Tuning an antibody Fv against the bacterial UPF0102 protein E2P02_13450

The target, UPF0102 protein E2P02_13450: MGLFDNFRFHHRFGRQDLGRHGERLAAKELRKRGYKILERRWRCRLGEIDLIAQDGDTLVIVEVKTRSRRDYGAPADAVDARKRRKLIQLAEAYLRARGLRDVIVRFDVVGVVCISGERPEITVLRSAFEA

The starting antibody Fv: VH: QVQLQQSGAELVKPGASVKLSCKASGYTFTDYIMYWVKQRPGQGLEWIGEIYPDNWKTNFNEKFKSKATLTVDKSSSTAYMQLSSLTSEDSAVYYCTRGYPGRYWGQGTLVTVSA VL: DIQMTQSPASLSVSVGETVTITCRASENFTLFLAWYQQKQGKSPQLLVYAARNLADGVPSRFSGSGSGTQYSLKINSLQSEDFGSYYCQHNSDESMTFGGGTKLEIK

Structure prediction before any mutation:
């Protein structure tokens, strides 16, 4: 998957397709870092989690933020208090649904910057916030 | 106290269908995924599939994707599995179990497919 | 597709002995690795979850260990009620897989 493929993808698809592409890139990067992807776009009536992964013995709830330009803010700055509370609620629903107990949970943010004509820039912020 | 009560034994003919039930009590039915497991006589455990009552999402072992249909009735807290086009290979005990890990199991339903 | 190899398939042992059952997988699933005991004619019962945690009410002579691709269930000082079948299980990628089982017999 080369830069040229990513460039063509951005030109041919709308915002929803860009978000899905960013999630694919995030999942690929997390696998390179030793994460095992467990769920993609996990849904319940409360909402949706972008990625759920395993990093060693830790369950990781991953928020993917895909942007088309560089900004000053770090990826963690894009997850406000309301979104953090929502992600915590979703994590609890996931733990219940899968029957998980006594599991260490971590919240990571993956920033994906997709600028036309450039390679995607991927930043992983481990433990972006605490529950 | 969590309980999963399964329907009674079934004796059915090849080619027929059967619908098994698993009634849940003692917890919020929509909060947990329900799993279905097959065990042929003298053999090991085999995952069939799962259903999340909250949003009706199902996942299946590919082997069973065309064999089993999973549904729920939220008002009665009951999960159902329909097995279609039965053959002798479908003769087994079928279990429901709540979530991973499977801490709570139904008692099993014996299905015997006989001509 | 994840493959689970459980060994041994059967084991003949005496009360008081220590046994180890192993489960090998093609991928790391420590969070979702469980062990079950099944006595003849009964439903499976959970012994260990997340590879190492004892389920409520399970005697301390049982222990789970391992990480990555190798996992073990150990039974110290085997008791007569421990005979039966044992299964490892993982749940990942919205799927569940059981090991082939280990039948633990007297003698």
């Amino acid at each position: 998957m080369g830069l040229f493929d990513n460039f063509r993808f951005h030109h041919r698809f709308g915002r929803q397709d860009l978000g899905r592409h960013g999630e694919r890139l995030a999942a690929k990067e997390l696998r390179k870092r030793g994460y095992k992807i467990l769920e993609r776009r996990w849904r319940c009536r409360l909402g949706e989690i972008d990625l759920i992964a395993q990093d060693g013995d830790t369950l990781v709830i991953v928020e993917v933020k895909t942007r088309s330009r560089r900004d000053y803010g770090a990826p963690a700055d894009a997850v406000d208090a309301r979104k953090r509370r929502k992600l915590i609620q979703l994590a609890e629903a996931y733990l219940r649904a899968r029957g998980l107990r006594d599991v260490i949970v971590r919240f990571d943010v993956v920033g994906v910057v997709c600028i036309s004509g450039e390679r995607p820039e991927i930043t992983v912020l481990r433990s972006a916030f605490e529950a | 106290q969590v309980q999963l009560q399964q329907s009674g034994a079934e004796l059915v003919k090849p080619g027929a269908s059967v619908k098994l039930s698993c009634k849940a009590s003692g917890y919020t039915f929509t909060d947990y995924i329900m799993y279905w497991v097959k065990q042929r006589p003298g053999q090991g455990l085999e995952w069939i599939g799962e259903i999340y009552p909250d949003n009706w999402k199902t996942n299946f072992n590919e082997k069973f994707k065309s064999k089993a249909t999973l549904t729920v009735d939220k008002s009665s807290s009951t999960a159902y599995m329909q097995l279609s086009s039965l053959t002798s290979e479908d003769s087994a005990v079928y279990y429901c179990t709540r979530g991973y890990p499977g801490r709570y199991w139904g008692q099993g339903t014996l299905v015997t497919v006989s001509a | 597709d994840i493959q689970m190899t459980q060994s041994p398939a059967s084991l003949s042992v005496s009360v008081g002995e220590t046994v180890t059952i192993t489960c090998r997988a093609s991928e790391n699933f420590t969070l979702f690795l469980a062990w079950y005991q099944q006595k003849q004619g009964k439903s499976p019962q959970l012994l260990v979850y997340a590879a190492r945690n004892l389920a409520d009410g399970v005697p301390s002579r049982f222990s789970g260990s391992g990480s990555g691709t190798q996992y073990s269930l150990k039974i110290n000082s085997l008791q007569s009620e421990d005979f039966g079948s044992y299964y490892c299980q993982h749940n990942s990628d919205e799927s569940m897989t059981f090991g082939g089982g280990t039948k633990l017999e007297i003698k």

Residues are numbered sequentially along each chain. The target site included helical Arg96, Ala97 and Arg98, the following loop from Gly99 to Val103, and strand residues such as Lys36, Leu38, Trp42 and Gln54. The heavy chain covered the helix and the stretch from Trp42 to Arg45, while the light chain reached Lys36, Leu38, Gln54, Asp57 and the loop. All structures and outcomes here were computed, and none comes from a binding experiment.

1. Heavy-chain I33N/Y35D/Y52N was expected to hurt badly. In the starting heavy chain, Ile33 had rested on target Ala97 and Arg98, Tyr35 had hydrogen-bonded to Arg98, and Tyr52 had lain against Trp42, Cys44 and Ala97. The variant could not be placed reliably, perhaps because small polar side chains could not fill this patch.

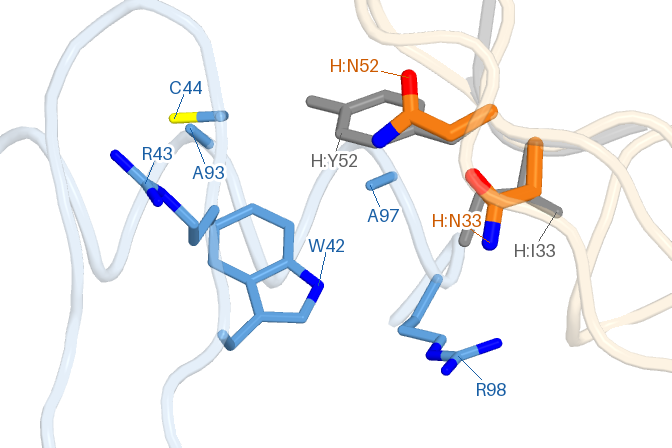
Heavy-chain Y52N and I33N, overlaid on the earlier pose near target Trp42, Ala97 and Arg98, with old side chains gray, new ones orange and target residues blue. Each close-up shows one of several predicted models, with close polar atoms joined by dashes; the text counts only contacts that most of the models share.

2. Heavy-chain Y52M/P101N/Y104Q was also expected to hurt greatly, and gave no dependable pose. Heavy-chain Pro101 and Tyr104 had only grazed the target, so losing the ring at 52 is a plausible cause, though a reshaped CDR-H3 loop is possible too.

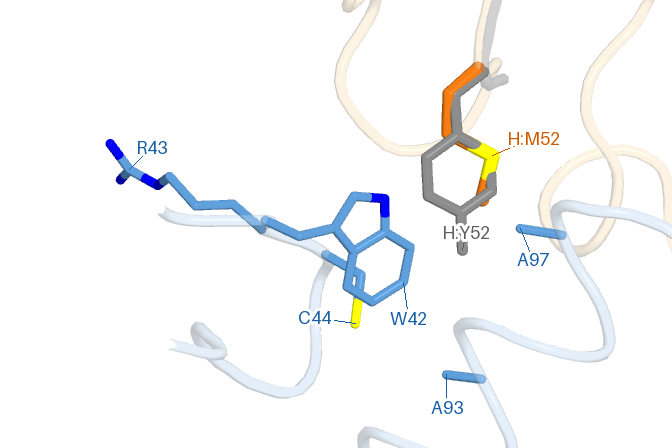
Heavy-chain Y52M beside target Trp42, Cys44 and Ala97.

3. Heavy-chain I33Y with light-chain S92L was expected to help, and both mutations were carried forward. The tyrosine kept isoleucine's contacts with target Ala97 and Arg98 and added a hydrogen bond to Trp42, which suggests that a ring with a polar tip suited this spot. The leucine traded a hydrogen bond to target Lys36 for packing against it.

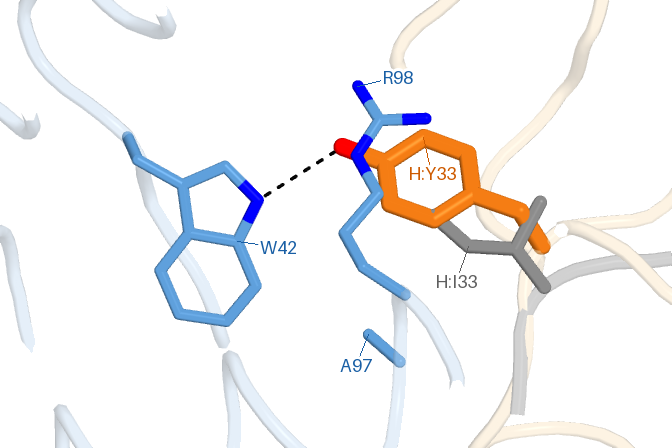
Heavy-chain I33Y beside target Trp42, Ala97 and Arg98.

4. Pairing heavy-chain Y33W with light-chain E27Y was expected to hurt badly against the new best design so far. The tryptophan still lay on the helix but lacked the hydrogen bonds to target Trp42 and Ala97. Light-chain Tyr27 touched target Lys36 but, being neutral, could not keep glutamate's salt bridge.

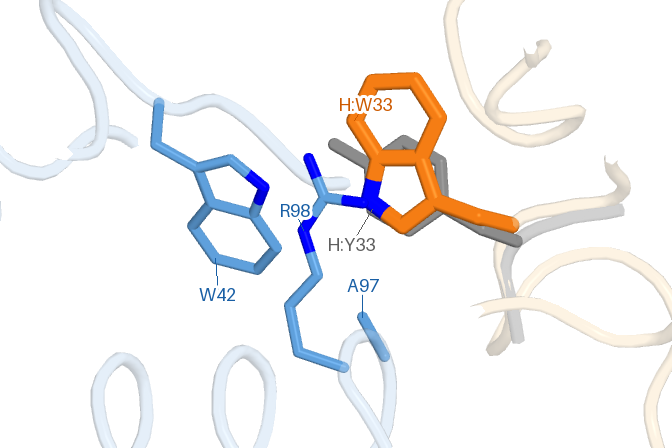
Heavy-chain Y33W with target Trp42, Ala97 and Arg98.

5. Heavy-chain Y33L, again with light-chain E27Y, was expected to hurt severely. Leucine preserved the helix contacts, including the backbone bond to target Ala97, but the Trp42 hydrogen bond and Lys36 salt bridge were again missing. Packing alone apparently could not replace them.

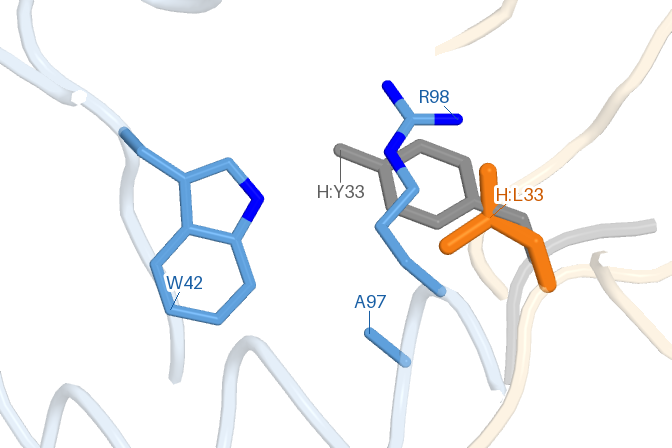
Heavy-chain Y33L near target Trp42, Ala97 and Arg98.

6. Heavy-chain Y100V with light-chain L31D was expected to hurt a great deal, leaving the pose uncertain. The tyrosine had contacted target Gly99 and Leu100, and the leucine had nestled among Gln54, Asp57, Leu59 and Val103. An aspartate there would probably be unwelcome beside hydrophobic residues and another acid.

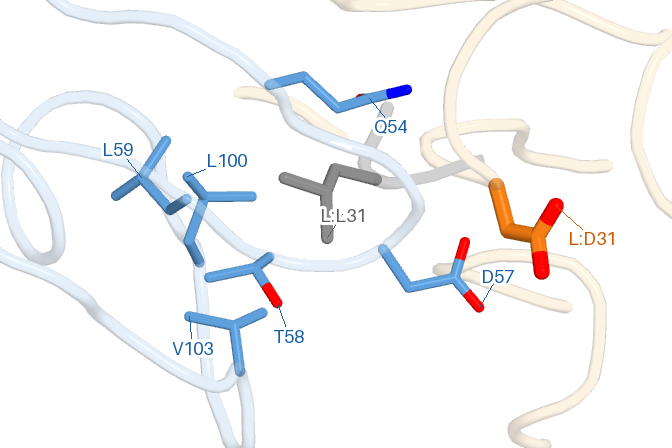
Light-chain L31D, overlaid on the earlier pose near target Asp57, Leu59 and Val103.

7. Together, heavy-chain D54P and light-chain F32V were expected to hurt. Proline gave up aspartate's contacts with target Cys44 and Arg45, including a hydrogen bond to the Arg45 backbone. Valine, presumably too short, lost phenylalanine's packing against target Leu38, Arg98 and Leu100.

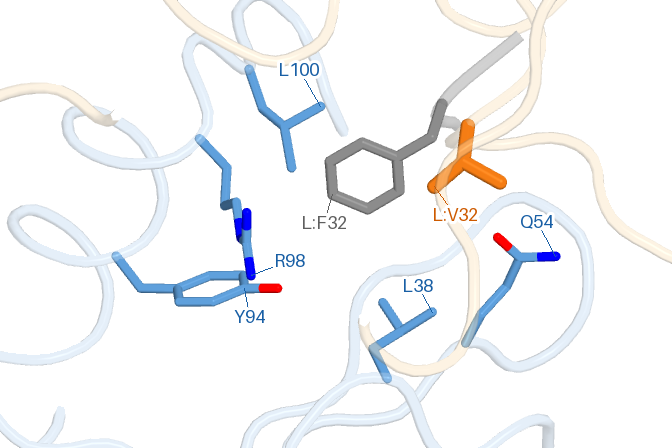
Light-chain F32V beside target Leu38, Arg98 and Leu100.

8. Heavy-chain Y33W with light-chain E27R was expected to hurt badly. No trustworthy pose emerged, but the mutations removed the partner of target Trp42 and put a positive charge where glutamate had paired with Lys36, which could cause repulsion.

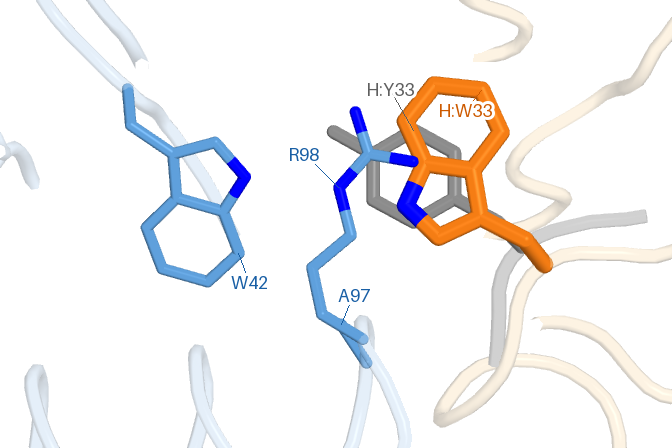
Heavy-chain Y33W near target Trp42, Ala97 and Arg98.

9. Heavy-chain D31A/Y33F/N55Q was expected to hurt greatly. All three positions still touched the target, but each lost a hydrogen bond: 31 to Ala97, 33 to Trp42 and 55 to the Arg43 backbone. Phenylalanine lacks only tyrosine's hydroxyl, so that group may have mattered, though it was not tested alone.

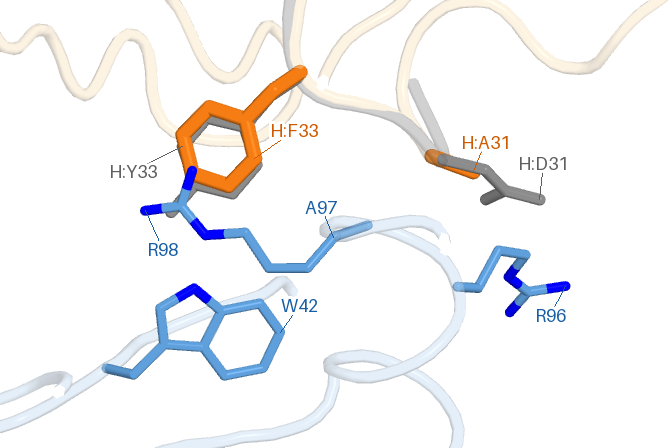
Heavy-chain Y33F and D31A with target Trp42, Arg96 and Ala97.

10. Combining heavy-chain Y33A with the light-chain reversion L92S was expected to hurt severely, and the complex could not be modelled confidently. The starting design had docked with that serine, so the likelier cause was alanine offering too little surface to target Ala97 and Arg98.

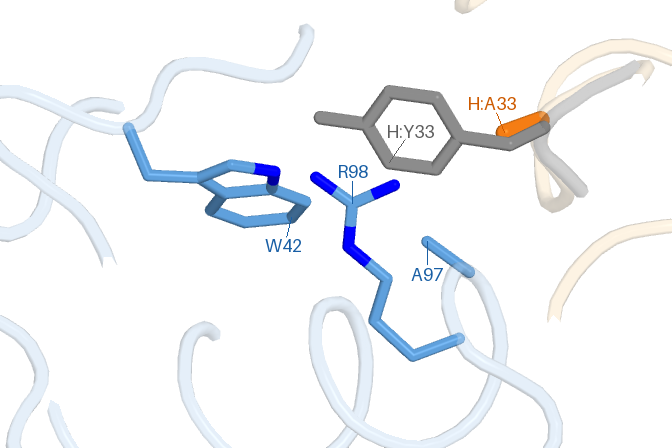
Heavy-chain Y33A beside target Trp42, Ala97 and Arg98.

11. Heavy-chain Y32R with light-chain L31N was expected to hurt badly, with no reliable pose. The tyrosine had leaned on target Arg96, which might repel an arginine. Asparagine, like aspartate earlier, probably matched target Leu59 and Val103 less well than leucine did.

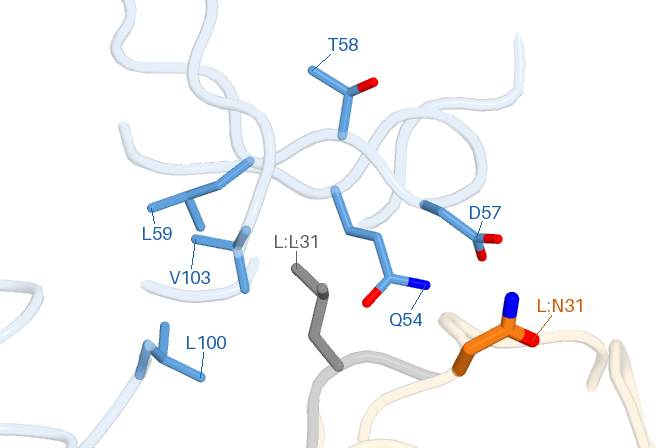
Light-chain L31N, overlaid on the earlier pose near target Gln54, Leu59 and Val103.

12. Light-chain F29Y/E94P was expected to make little difference and was not kept. Either ring at 29 rested against target Lys36. Proline removed an acid from beside target Glu39 but also lost a backbone hydrogen bond to Leu38, so the effects may have cancelled.

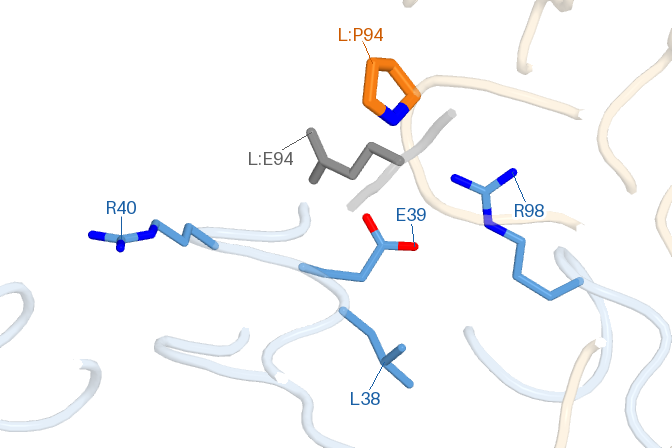
Light-chain E94P with target Leu38, Glu39 and Arg40.

13. Heavy-chain Y32R/D54S plus light-chain F32V was expected to hurt greatly. The replaced residues had contacted target Arg96, the Cys44 and Arg45 pair, and the patch around Leu38 and Leu100, respectively. The variant's placement was too uncertain to show which loss mattered most.

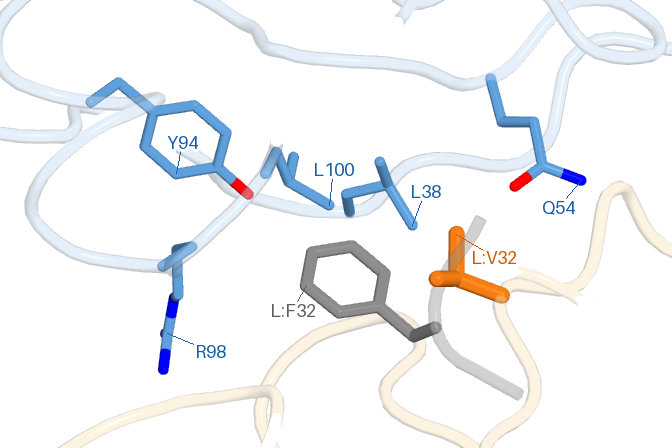
Light-chain F32V, overlaid on the earlier pose near target Leu38, Arg98 and Leu100.

14. Heavy-chain Y52F with light-chain E94Q was expected to help, and this variant became the best design so far. Phenylalanine kept the packing against target Trp42, Cys44 and Ala97, so this hydroxyl seemed dispensable. Glutamine only brushed the target and lost the Leu38 backbone bond, but may have eased repulsion from Glu39. Proline had also removed that charge without a net gain, so charge is at most a partial explanation.

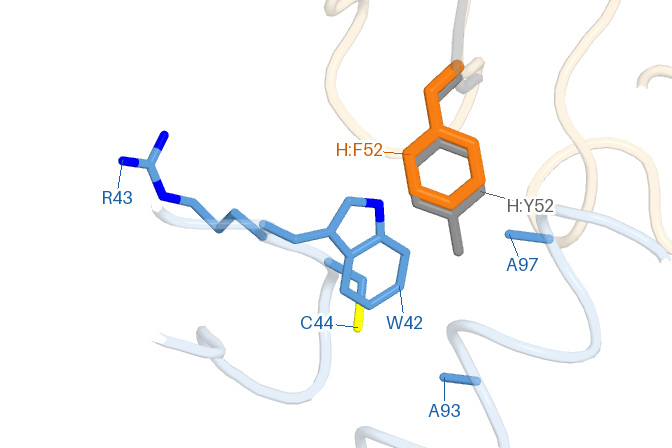
Heavy-chain Y52F beside target Trp42, Cys44 and Ala97.

15. Adding heavy-chain W56D/Y100N and light-chain N53K was expected to help, and all three were kept. Light-chain Lys53 packed against target Asp102 and hydrogen-bonded to its backbone, plausibly aided by greater length and positive charge, where asparagine had hardly reached. Heavy-chain Asn100 made a backbone bond to target Arg98 in place of tyrosine's contacts with Gly99 and Leu100. Heavy-chain position 56 had no stable contact before or after.

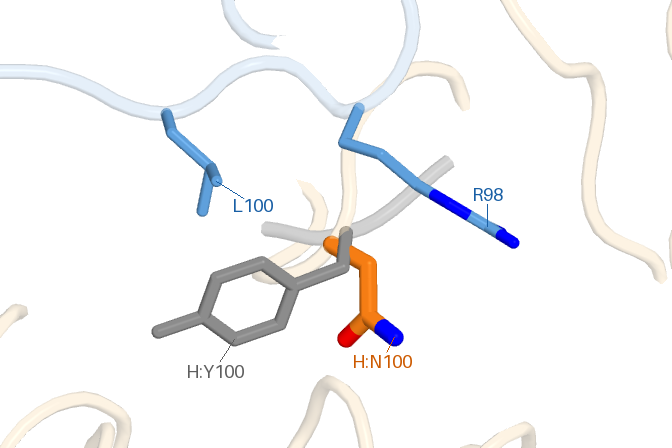
Heavy-chain Y100N near target Arg98 and Leu100.

16. Heavy-chain G99H with light-chain F29M was expected to hurt badly. Methionine lost the ring's contact with target Lys36, while histidine, like glycine, only skimmed target Arg98 and Gly99. The pose shifted, possibly because the antibody loop needed glycine's small size or flexibility.

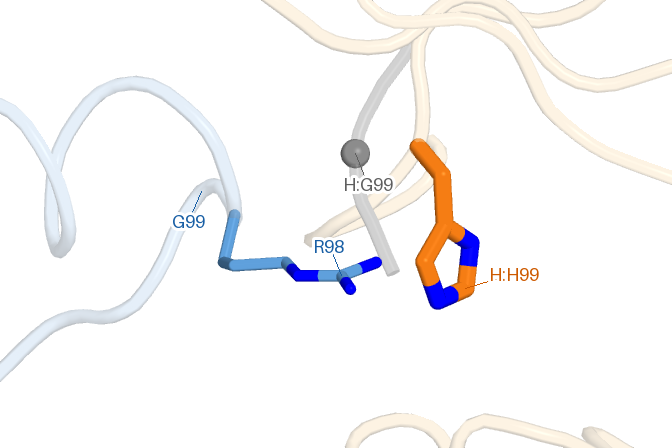
Heavy-chain G99H beside target Arg98 and Gly99.

17. Heavy-chain Y33S with light-chain D56E/L92I was expected to hurt severely. Serine kept the backbone bond to target Ala97 but lost the helix packing and the Trp42 hydrogen bond. Light-chain Glu56 lost the salt bridge to target Arg101 despite an unchanged charge, and light-chain Ile92 touched target Lys36 and Leu38 instead of Leu38 and Leu100.

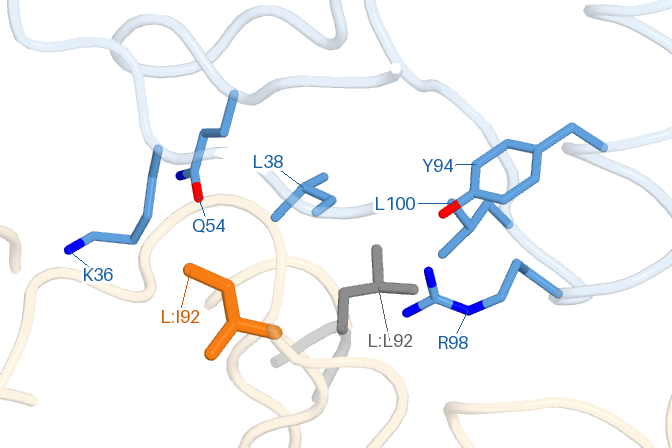
Light-chain L92I with target Lys36, Leu38 and Leu100.

The best design overall was variant 15, predicted to be far better than the start and modelled with a confident interface. It carried heavy-chain I33Y/Y52F/W56D/Y100N and light-chain N53K/S92L/E94Q.

Its sequence: VH: QVQLQQSGAELVKPGASVKLSCKASGYTFTDYYMYWVKQRPGQGLEWIGEIFPDNDKTNFNEKFKSKATLTVDKSSSTAYMQLSSLTSEDSAVYYCTRGNPGRYWGQGTLVTVSA VL: DIQMTQSPASLSVSVGETVTITCRASENFTLFLAWYQQKQGKSPQLLVYAARKLADGVPSRFSGSGSGTQYSLKINSLQSEDFGSYYCQHNLDQSMTFGGGTKLEIK

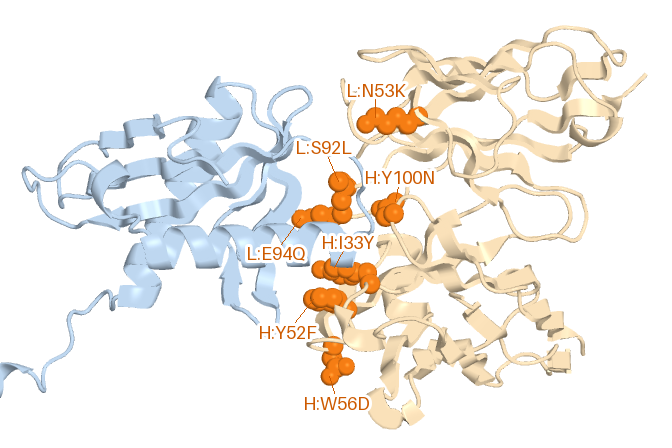
The whole final complex, with the target pale blue, the binder pale orange and side chains that differ from the start as orange spheres.

What did this target want? Mutations always came in groups, so preferences at single positions remain inferences. On the heavy chain, the predictions favored tyrosine at 33, covering target Ala97 and Arg98 while hydrogen-bonding to Trp42, and an aromatic ring at 52 against Trp42 and Cys44. Heavy-chain Asp31, Tyr32, Tyr35 and Glu50 met the target's arginines with acids and tyrosines, while heavy-chain Asp54 and Asn55 offered short polar groups to its backbone.

On the light chain, the predictions favored hydrophobic Leu31, Phe32 and Leu92 around target Gln54, Leu38 and Leu100, and a ring at 29 against Lys36. Complementary charges completed the interface: light-chain Glu27, Asp56 and Lys53 faced target Lys36, Arg101 and Asp102, respectively. The predictions disfavored variants that replaced heavy-chain Tyr33, enlarged heavy-chain Gly99, made light-chain Leu31 polar, shrank light-chain Phe32, or put arginine opposite target Lys36 or Arg96.